# Varying an antibody Fv against an ASCH domain-containing protein

The target, an ASCH domain-containing protein from the Terrabacteria group: MNQPAHIEAYWQAFLQQHPESILYETFQFAGGGAIGDTLGALVVAGTKTATCSAYDLYEKEGDALPQVGHYSIVLNSREEVLALIQTTHVEIVPFNEVSEEFALAEGEGDYEDWWEGHVRFFSQLLPQYDVPYREDMLVVCERFRVVQ

The starting Fv, numbered sequentially along each chain: VH: EVKLHQSGAELVNPGASVKISCKAPGYKSILNYIEWVKQRPGHGLEWIGEIVLLIGDPNYNEKFKDKATFTADTSSNTAYMQLSSLTSDDSAVYYCAKGFFKYWGQGTTVTVSS VL: DIELTQSPSSMYASLGERVTITCKASQDFNGWFNWFQQKPGKSPKTLIYHTSNLKDGVPSRFSGSGSGQDYSLIISSLEFEDMGIYYCLQHNPGSSTFGGGTKLELK

Co-folded model of the target and the binder:
Amino acid sequence: MNQPAHIEAYWQAFLQQHPESILYETFQFAGGGAIGDTLGALVVAGTKTATCSAYDLYEKEGDALPQVGHYSIVLNSREEVLALIQTTHVEIVPFNEVSEEFALAEGEGDYEDWWEGHVRFFSQLLPQYDVPYREDMLVVCERFRVVQ
Amino acid sequence: EVKLHQSGAELVNPGASVKISCKAPGYKSILNYIEWVKQRPGHGLEWIGEIVLLIGDPNYNEKFKDKATFTADTSSNTAYMQLSSLTSDDSAVYYCAKGFFKYWGQGTTVTVSS
Amino acid sequence: DIELTQSPSSMYASLGERVTITCKASQDFNGWFNWFQQKPGKSPKTLIYHTSNLKDGVPSRFSGSGSGQDYSLIISSLEFEDMGIYYCLQHNPGSSTFGGGTKLELK
């Protein structure tokens, strides 16, 4: 893996105590920056327990979908570890059919704030991959718990 | 229902500056955009720009980049617009909005005296 | 930048008449298309957001439709309270444009 040593050491320390664990990814929310740092802080605070991502990017990039029981490491913009999370639920739905309950679980405000934020995010992100933004595009809705 | 509350009417001298506030009482959104709109008497609506309250990152309509300055106070969920070097063309009602313009403030009338 | 051409700029209509107001965008966009009503001395009131969604409390005689660059607001049966100025808006992330407005007056 081409990870910084401190991230690899973090994972290896966890793996020693939980040898069956599978690391799915290490990541910064929203592609990083100040928004990513704020979303990561919400995870640490326990107010963000869900996230969604564009389904078509998984196929475009050849990435595996998240799986229940797998772990991920949340980073801030300085690549410092904020939290270890475990996926508890995965559902693929049209973006415009994501429930208000799920949107609230993302901890980003009310449903309309969630929608505006994600429209802006996906509209800027998807063209970089030659994927059109559509309001009915599939999203991967993931719920998680903070492990440590 | 989101309620946006704007500061009161302003009567100001030419060449001065004015600062208008827009607050969403009890609202604690982190990914929140506030839009600013100008309407001169007898004219239509003009978009001035927007600001992300969380990080105070403004985005201006080119026509207003030398006229308007946006700031934000995330602790009070308040956005501010400062208008500088006021002229009679700046006499207007100014609105804030959010939620992709689903919700509007009550407007703030700015009158630049002669 | 995206320009909106709103038509007509003004019109007269009779009570009970079907009224159609149109907006044409100068190019495609990735965002929402909204419609507003404004009464003299009042803030704009949102009627339709996201092309066709009726805002809570807006009468069902209002509807919106459109796709691509062409959008319409329809009042199925004009009522006395519907007089005012109507605006369209495109909200593309990082840029927003209003149409020029349509003044609707009772014939």
């Amino acid at each position: 893996m081409n990870q910084p040593a401190h991230i690899e050491a973090y994972w290896q320390a966890f793996l020693q105590q939980h040898p069956e664990s599978i690391l799915y990814e290490t990541f910064q929310f929203a592609g990083g920056g100040a928004i990513g740092d704020t979303l990561g802080a919400l995870v640490v605070a326990g107010t963000k327990t869900a996230t969604c991502s564009a389904y078509d990017l998984y196929e475009k990039e050849g990435d595996a979908l998240p799986q229940v029981g797998h772990y991920s490491i949340v980073l801030n913009s300085r690549e410092e570890v904020l939290a270890l999370i475990q996926t508890t639920h995965v559902e693929i739905v049209p973006f415009n059919e994501v429930s208000e309950e799920f949107a609230l679980a993302e901890g980003e405000g009310d449903y309309e704030d969630w929608w505006e934020g994600h429209v802006r995010f996906f509209s800027q992100l998807l063209p970089q991959y030659d994927v059109p933004y559509r309001e009915d595009m599939l999203v991967v809705c993931e719920r998680f718990r903070v492990v440590q | 229902e989101v309620k946006l509350h704007q500061s009161g009417a302003e009567l100001v001298n030419p060449g001065a500056s004015v600062k208008i506030s827009c607050k969403a009482p009890g609202y604690k959104s982190i990914l929140n955009y506030i839009e600013w709109v100008k309407q001169r008497p007898g004219h239509g609506l003009e978009w001035i720009g927007e600001i992300v309250l969380l990080i105070g990152d403004p985005n201006y309509n080119e026509k207003f980049k030398d006229k308007a300055t946006f700031t934000a106070d995330t602790s009070s969920n308040t956005a501010y617009m400062q208008l500088s070097s006021l002229t009679s063309d700046d006499s207007a009602v100014y609105y804030c909005a959010k939620g992709f313009f689903k919700y509007w403030g009550q407007g703030t009338t700015v009158t630049v005296s002669s | 930048d995206i320009e909106l051409t709103q038509s007509p700029s003004s019109m007269y209509a009779s009570l009970g008449e079907r009224v159609t107001i149109t907006c044409k965008a100068s190019q495609d966009f990735n965002g929402w298309f909204n419609w507003f009503q404004q009464k003299p001395g009042k803030s704009p009131k949102t009627l339709i957001y996201h092309t066709s969604n009726l805002k809570d409390g807006v009468p069902s005689r209002f509807s919106g439709s459109g796709s691509g660059q062409d959008y319409s607001l329809i009042i199925s049966s004009l009522e006395f309270e519907d007089m005012g100025i109507y605006y369209c808006l495109q909200h593309n992330p990082g840029s927003s444009t209003f149409g020029g407005g349509t003044k609707l007056e009772l014939k």

Nothing here was measured: every structure and outcome is a computed prediction.

## 1. Heavy S29Y/I30H/K102H

Benchmarked against the starting design, our first reference, heavy S29Y/I30H/K102H ranked lower for predicted binding. The changes put aromatic rings into CDR-H1 and replaced a lysine in CDR-H3. Neither design settled convincingly on the target, so no contacts could explain the drop.

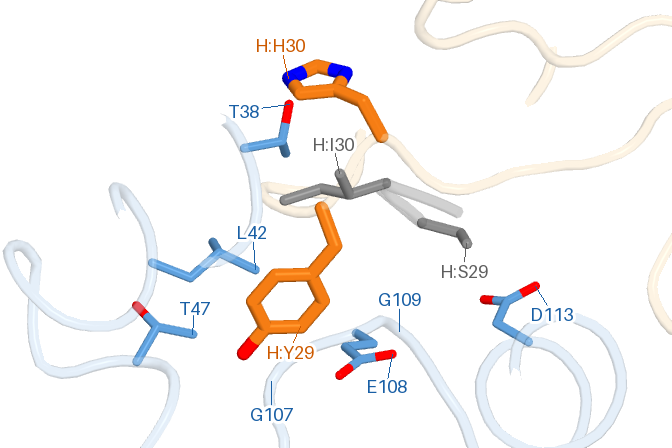
Heavy S29Y and I30H near target Thr38, Glu108 and Asp113, with old side chains gray, new ones orange and target residues blue. Throughout, dashed lines are the polar contacts of just the one model drawn; the discussion ignores those that don't recur across predictions.

## 2. Heavy I30V/L31W/N32W

So, heavy I30V/L31W/N32W versus the reference: the candidate was predicted to bind tighter. A defined pose emerged, with CDR-H1 against the target. Heavy Val30 touched target Thr38 and Glu108, forming a backbone-to-backbone hydrogen bond with the latter. Heavy Trp31 lay against target Ile35, Glu108, Asp113 and Gly117 and hydrogen-bonded to Glu108, while heavy Trp32 found no lasting partner.

Tryptophan, a broad ring with a hydrogen-bond donor, plausibly suited this partly greasy, partly acidic patch, though the changes shared the credit. This candidate became the reference.

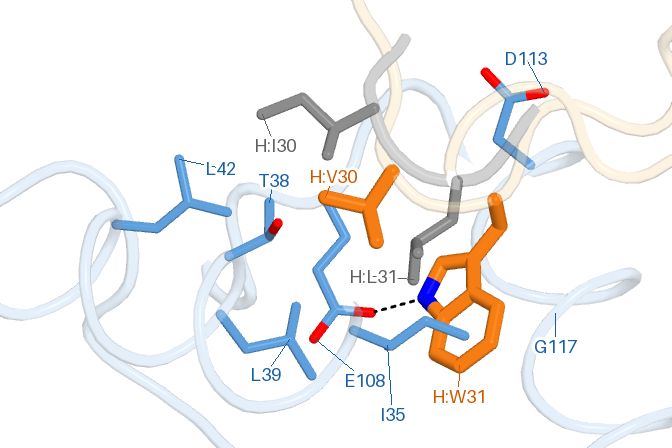
Heavy I30V and L31W with target Ile35, Thr38, Glu108, Asp113 and Gly117.

## 3. Heavy V52K

The heavy V52K candidate was a weaker predicted binder than the reference. In CDR-H2, valine had only grazed target Arg120. Lysine instead leaned on target Ile35, and heavy Tyr33 lost its hydrogen bond to Arg120. A positive charge may have sat poorly between a hydrophobic residue and an arginine.

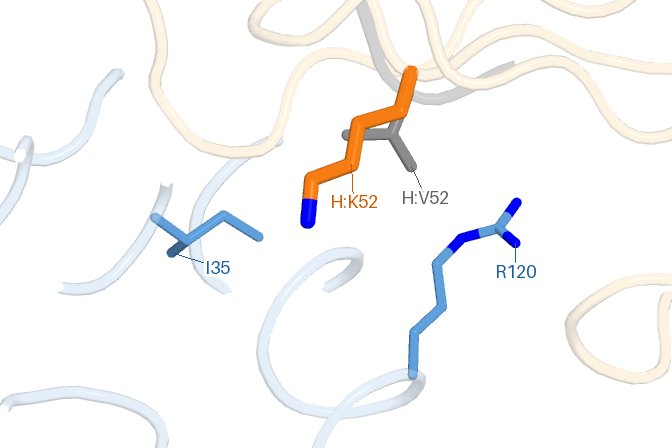
Heavy V52K with target Ile35 and Arg120.

## 4. Heavy I55V

With heavy I55V, predicted affinity was neither clearly raised nor lowered. This CDR-H2 isoleucine had made no consistent contact. Valine reached target Ile35, but heavy Leu54 let go of it, and the hydrogen bond from heavy Tyr33 to target Arg120 disappeared. It looked like an even trade, and isoleucine stayed.

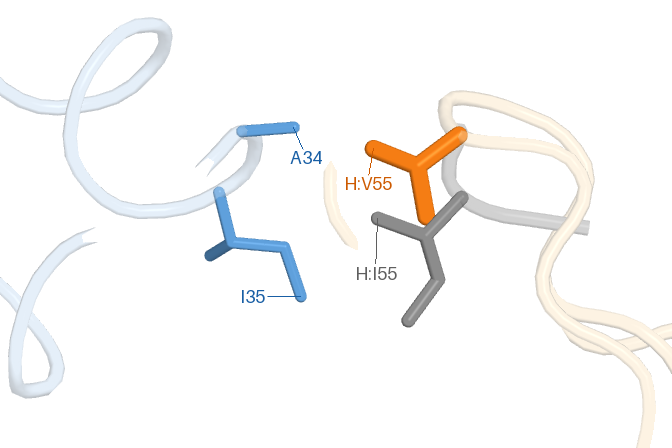
Heavy I55V with target Ala34 and Ile35.

## 5. Heavy S29E

Against the reference, heavy S29E ranked lower for predicted binding. The CDR-H1 serine had hydrogen-bonded to target Asp113 and the backbone of Glu108. Glutamate touched target Gly109 and Asp113 but gave up those bonds, and heavy Tyr27 lost its own to Asp113. The new negative charge sat close to target Asp110 and Asp113, making repulsion a likely contributor.

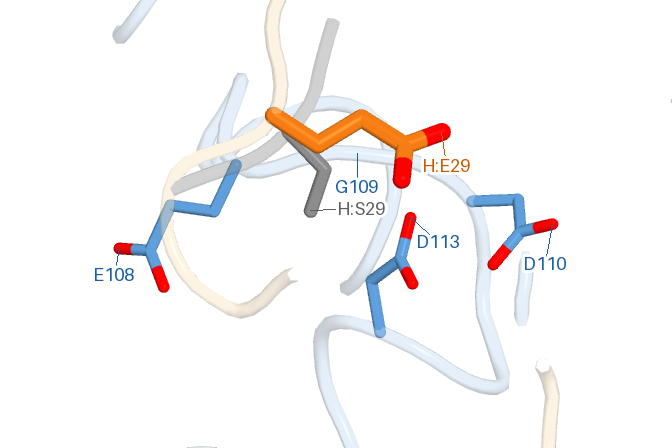
Heavy S29E with target Glu108, Gly109, Asp110 and Asp113.

## 6. Heavy Y33R

Heavy Y33R versus the reference: predicted binding was far weaker. The CDR-H1 tyrosine had rested on target Glu116 and Arg120, hydrogen-bonding to the former's backbone and to the arginine. With the change, the model could no longer place the antibody reliably. Perhaps this version of the interface depended on the ring's packing.

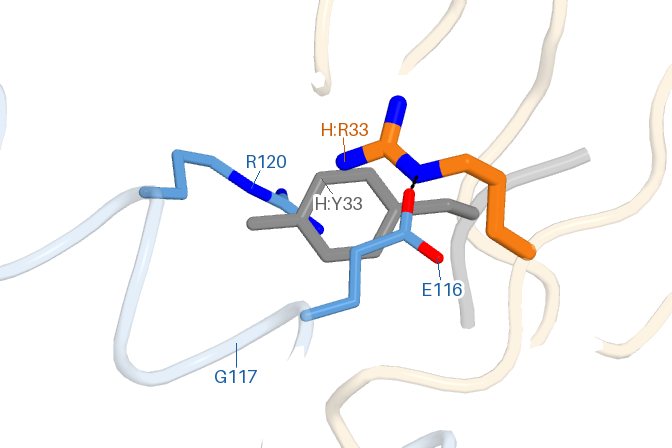
Heavy Y33R with target Glu116, Gly117 and Arg120.

## 7. Heavy S29K/V30Y/D57Y

The heavy S29K/V30Y/D57Y candidate was a much weaker predicted binder than the reference. No dependable pose remained. Heavy Ser29 and Val30 had both fitted against target Glu108, whereas heavy Asp57 in CDR-H2 had no regular partner. Larger side chains may have crowded CDR-H1 despite lysine's complementary charge, but no single change could be blamed.

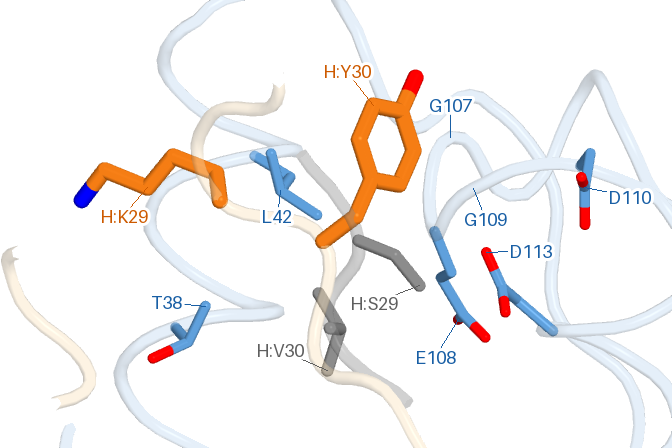
Heavy S29K and V30Y, laid onto the earlier design's pose, with target Thr38, Glu108 and Asp113.

## 8. Heavy G99R

Consider heavy G99R: it lowered predicted affinity relative to the reference. The CDR-H3 glycine had just brushed target Glu112. Arginine formed salt bridges with target Asp110, Glu112 and Asp113; meanwhile light Pro93 met target Arg120 and heavy Tyr33 lost its hydrogen bond there. These attractive contacts did not explain the decline. Burying charge or losing glycine's backbone freedom might have cost more.

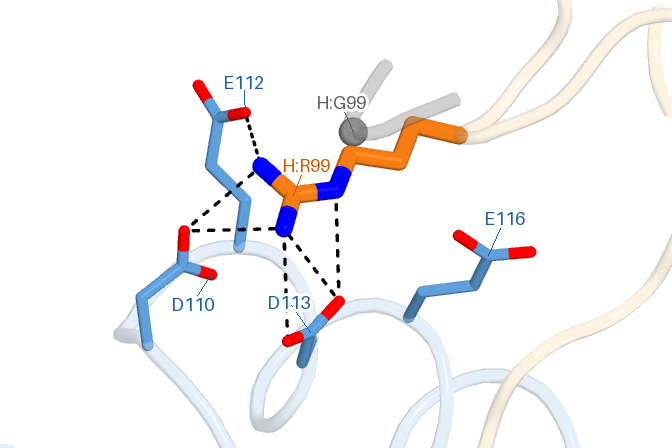
Heavy G99R with target Asp110, Glu112, Asp113 and Glu116.

## 9. Heavy Y33W

Benchmarked against the reference, heavy Y33W ranked about equally for predicted binding. Tryptophan kept tyrosine's packing against target Glu116 and Arg120 without its hydrogen bonds, suggesting that the ring mattered more than the hydroxyl. Tyrosine was retained.

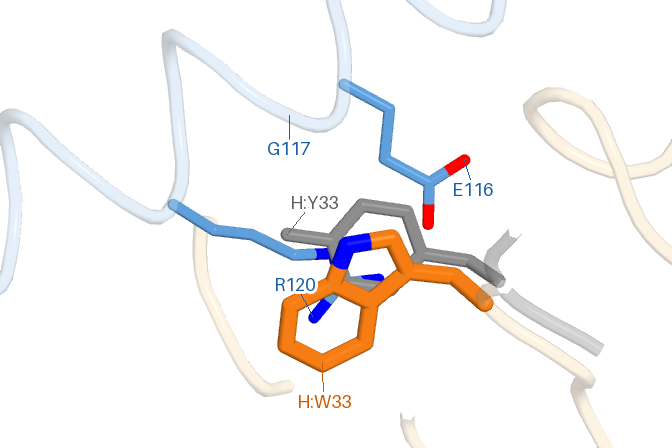
Heavy Y33W with target Glu116, Gly117 and Arg120.

## 10. Heavy Y27L/E50M/K98H

So, heavy Y27L/E50M/K98H versus the reference: the candidate was predicted to bind far more weakly. Its placement became uncertain. Heavy Tyr27 (CDR-H1) had hydrogen-bonded to target Asp110 and Asp113, heavy Glu50 (CDR-H2) had formed a salt bridge with target Arg120, and heavy Lys98 (CDR-H3) another with Asp113. Stripping these polar partners together probably left the charged surface poorly matched.

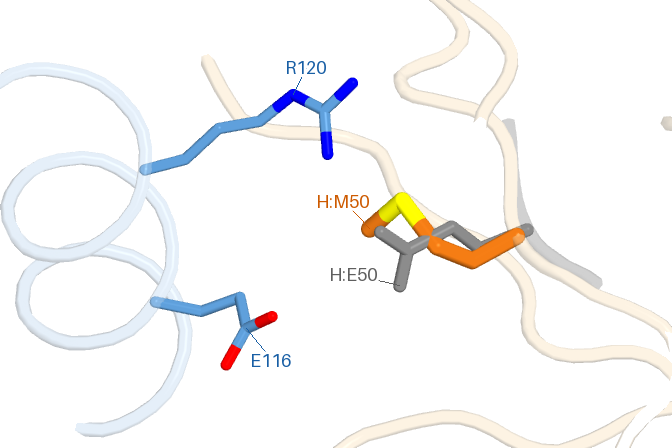
Heavy E50M with target Glu116 and Arg120.

## 11. Light H91A

The light H91A candidate was a stronger predicted binder than the reference. The CDR-L3 histidine had hydrogen-bonded to target Glu116, while alanine made no persistent contact. Light Pro93 came to rest on target Arg120, as heavy Tyr33 lost its hydrogen bond there and heavy Leu54 left target Ile35. The contacts offered no clear explanation, though a smaller residue may have let the loop settle. This became the reference.

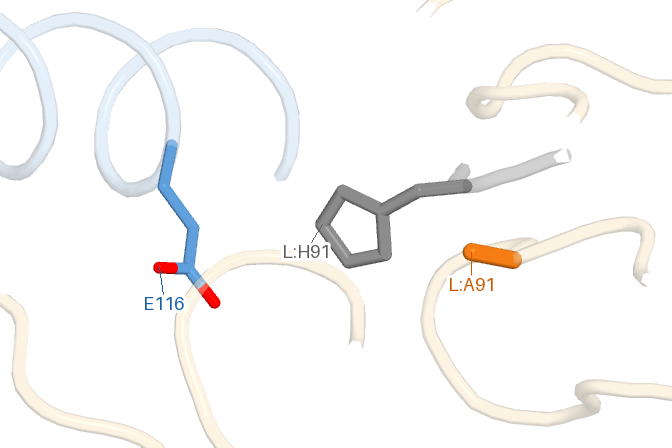
Light H91A with target Glu116.

## 12. Heavy E50D with light P93E/G94Q

Combining heavy E50D with light P93E/G94Q sharply lowered predicted affinity. Heavy Asp50 preserved the salt bridge to target Arg120. In CDR-L3, however, proline had lain against that arginine and glycine had skimmed it; light Glu93 touched target Ser123 instead, and light Gln94 held nothing steadily. Replacing proline and glycine may have reshaped the loop, although the heavy change could also have contributed.

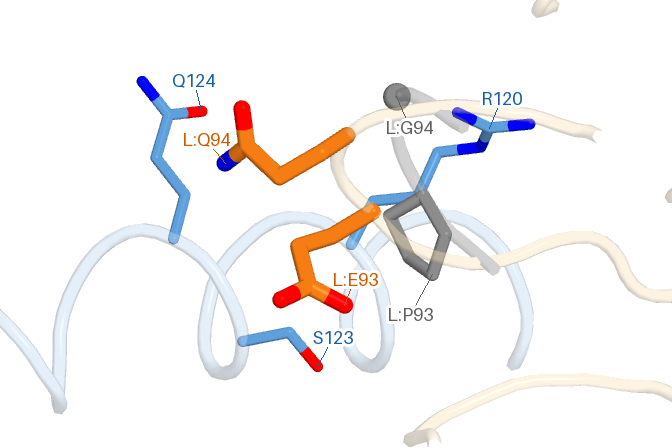
Light P93E and G94Q with target Arg120, Ser123 and Gln124.

## 13. Light G31L

Compared with the reference, light G31L ranked higher for predicted binding. The CDR-L1 glycine had offered no stable contact, but leucine nestled against target Val119, Ser123 and Tyr133. Heavy Trp32 also gained a hydrogen bond to target Asp113, while heavy Tyr33 left target Glu116 and light Asn30 left target Tyr133. Covering a largely nonpolar patch likely outweighed those losses, and the change was carried forward.

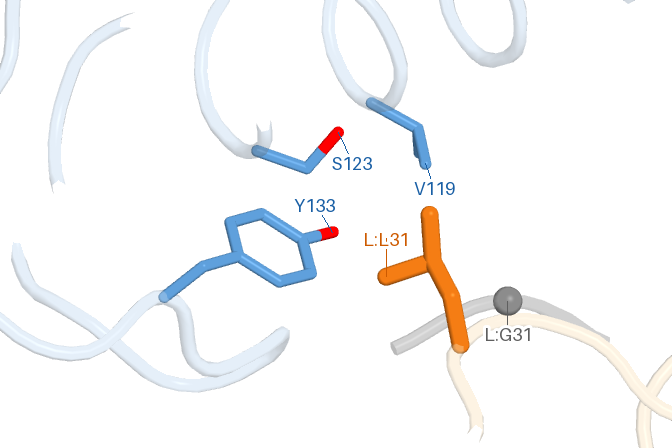
Light G31L with target Val119, Ser123 and Tyr133.

## 14. Heavy K28W/V30A/Y33R

Heavy K28W/V30A/Y33R versus the reference: predicted binding was about the same. Heavy Lys28 had scarcely reached target Gly109, whereas tryptophan covered target Leu42 and Glu108. Heavy Ala30 kept valine's backbone bond to Glu108 but lost target Ile35 and Leu39. Heavy Arg33 still lay against target Arg120, now with like charges close, and added a salt bridge to target Glu116.

Elsewhere, heavy Trp31 gained target His118, heavy Trp32 lost its hydrogen bond, and light Pro93 left Arg120. Y33R, so damaging in candidate 6, was tolerated here, perhaps thanks to its companions or the altered light chain. The reference stood.

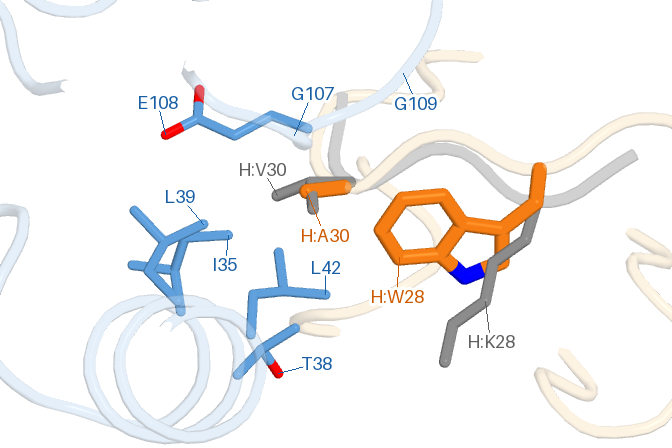
Heavy K28W and V30A with target Ile35, Leu39, Leu42 and Glu108.

## 15. Heavy I55V

Retested on the current reference, heavy I55V gave a weaker predicted binder. Isoleucine now touched target Ala34 and Ile35, and the shorter valine reached only Ala34. Heavy Trp31 gained target His118 and Phe121, but packing was lost between heavy Val30 and target Glu108, and between heavy Tyr103 and target Glu112. Unlike in candidate 4, isoleucine apparently had a useful contact to lose.

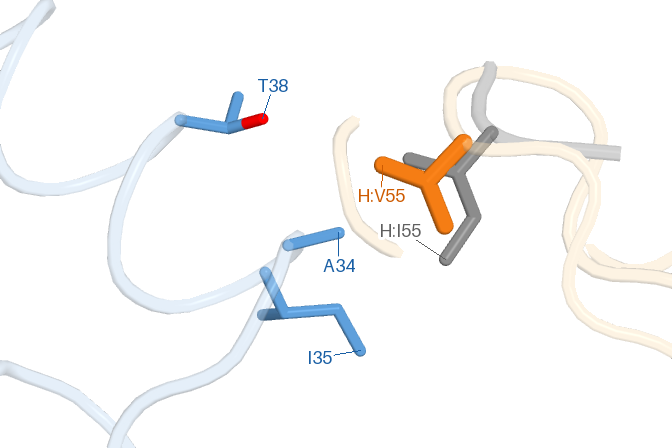
Heavy I55V with target Ala34, Ile35 and Thr38.

## 16. Heavy W31N/Y33Q/F100E

Consider heavy W31N/Y33Q/F100E: predicted affinity fell far below the reference's. The model found no trustworthy arrangement. Heavy Trp31 had spanned target Ile35, Glu108, Asp113 and Gly117, heavy Tyr33 had rested on target Arg120, and heavy Phe100 in CDR-H3 had covered target Glu116, Val119 and Arg120. Swapping these rings for polar side chains probably removed much of the central packing.

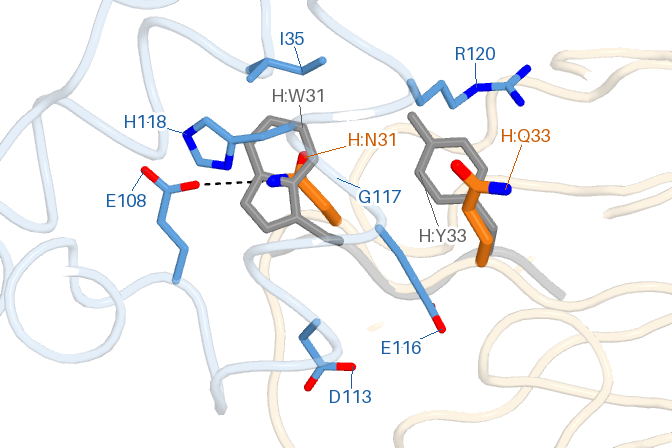
Heavy W31N and Y33Q with target Ile35, Glu108, Glu116 and Arg120.

## 17. Heavy E35I

Benchmarked against the reference, heavy E35I ranked roughly level for predicted binding. The CDR-H1 glutamate had formed a salt bridge with target Arg120 while sitting near the like-charged target Glu116. Isoleucine only grazed Arg120, and heavy Val30 slipped off target Ile35. Lost attraction and relieved repulsion may have cancelled. Glutamate stayed.

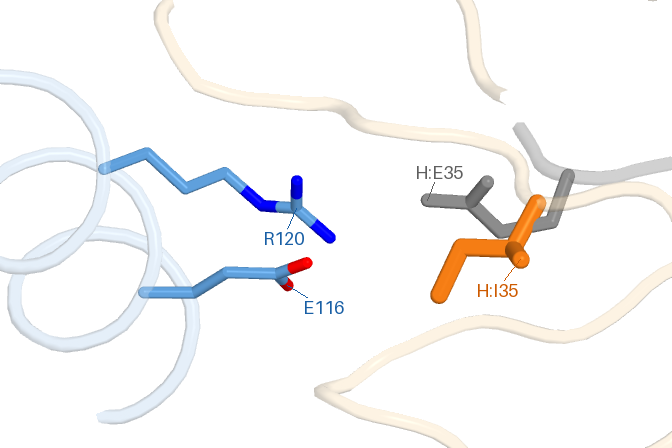
Heavy E35I with target Glu116 and Arg120.

## The final design and what this target wants

Candidate 13 was the best overall, carrying heavy I30V/L31W/N32W and light H91A/G31L. Its predicted binding was far better than the start's, with moderate confidence in the interface.

Its sequence: VH: EVKLHQSGAELVNPGASVKISCKAPGYKSVWWYIEWVKQRPGHGLEWIGEIVLLIGDPNYNEKFKDKATFTADTSSNTAYMQLSSLTSDDSAVYYCAKGFFKYWGQGTTVTVSS VL: DIELTQSPSSMYASLGERVTITCKASQDFNLWFNWFQQKPGKSPKTLIYHTSNLKDGVPSRFSGSGSGQDYSLIISSLEFEDMGIYYCLQANPGSSTFGGGTKLELK

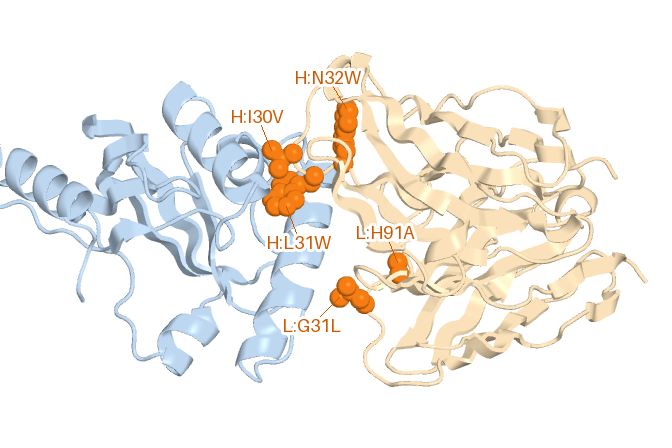
The final complex, with the target pale blue, the binder pale orange and side chains that differ from the start as orange spheres.

The predictions favored hydrophobic packing surrounded by well-placed polar partners. Heavy Val30, Trp31 and Ile55 covered the area around target Ile35, heavy Tyr33 and Phe100 lay against target Arg120, and light Leu31 occupied the patch at target Val119 and Tyr133. Light Trp32 and His50 met target Trp115, and a small residue was preferred at light position 91.

The target's acidic stretch from Glu108 to Asp113 was matched by hydrogen-bond donors and lysines: heavy Ser29, Trp31, Trp32, Lys98, Lys102 and Tyr103. Target Arg120 took an acidic partner at heavy position 50, while heavy Glu35 appeared dispensable.

The predictions argued against an acid at heavy position 29, lysine at heavy 52 and arginine at heavy 99, despite its salt bridges. They also disfavored combinations that removed the central aromatic rings or replaced light Pro93 and Gly94. Heavy positions 33 and 55 depended on context, so changes there deserve retesting whenever the rest of the interface shifts.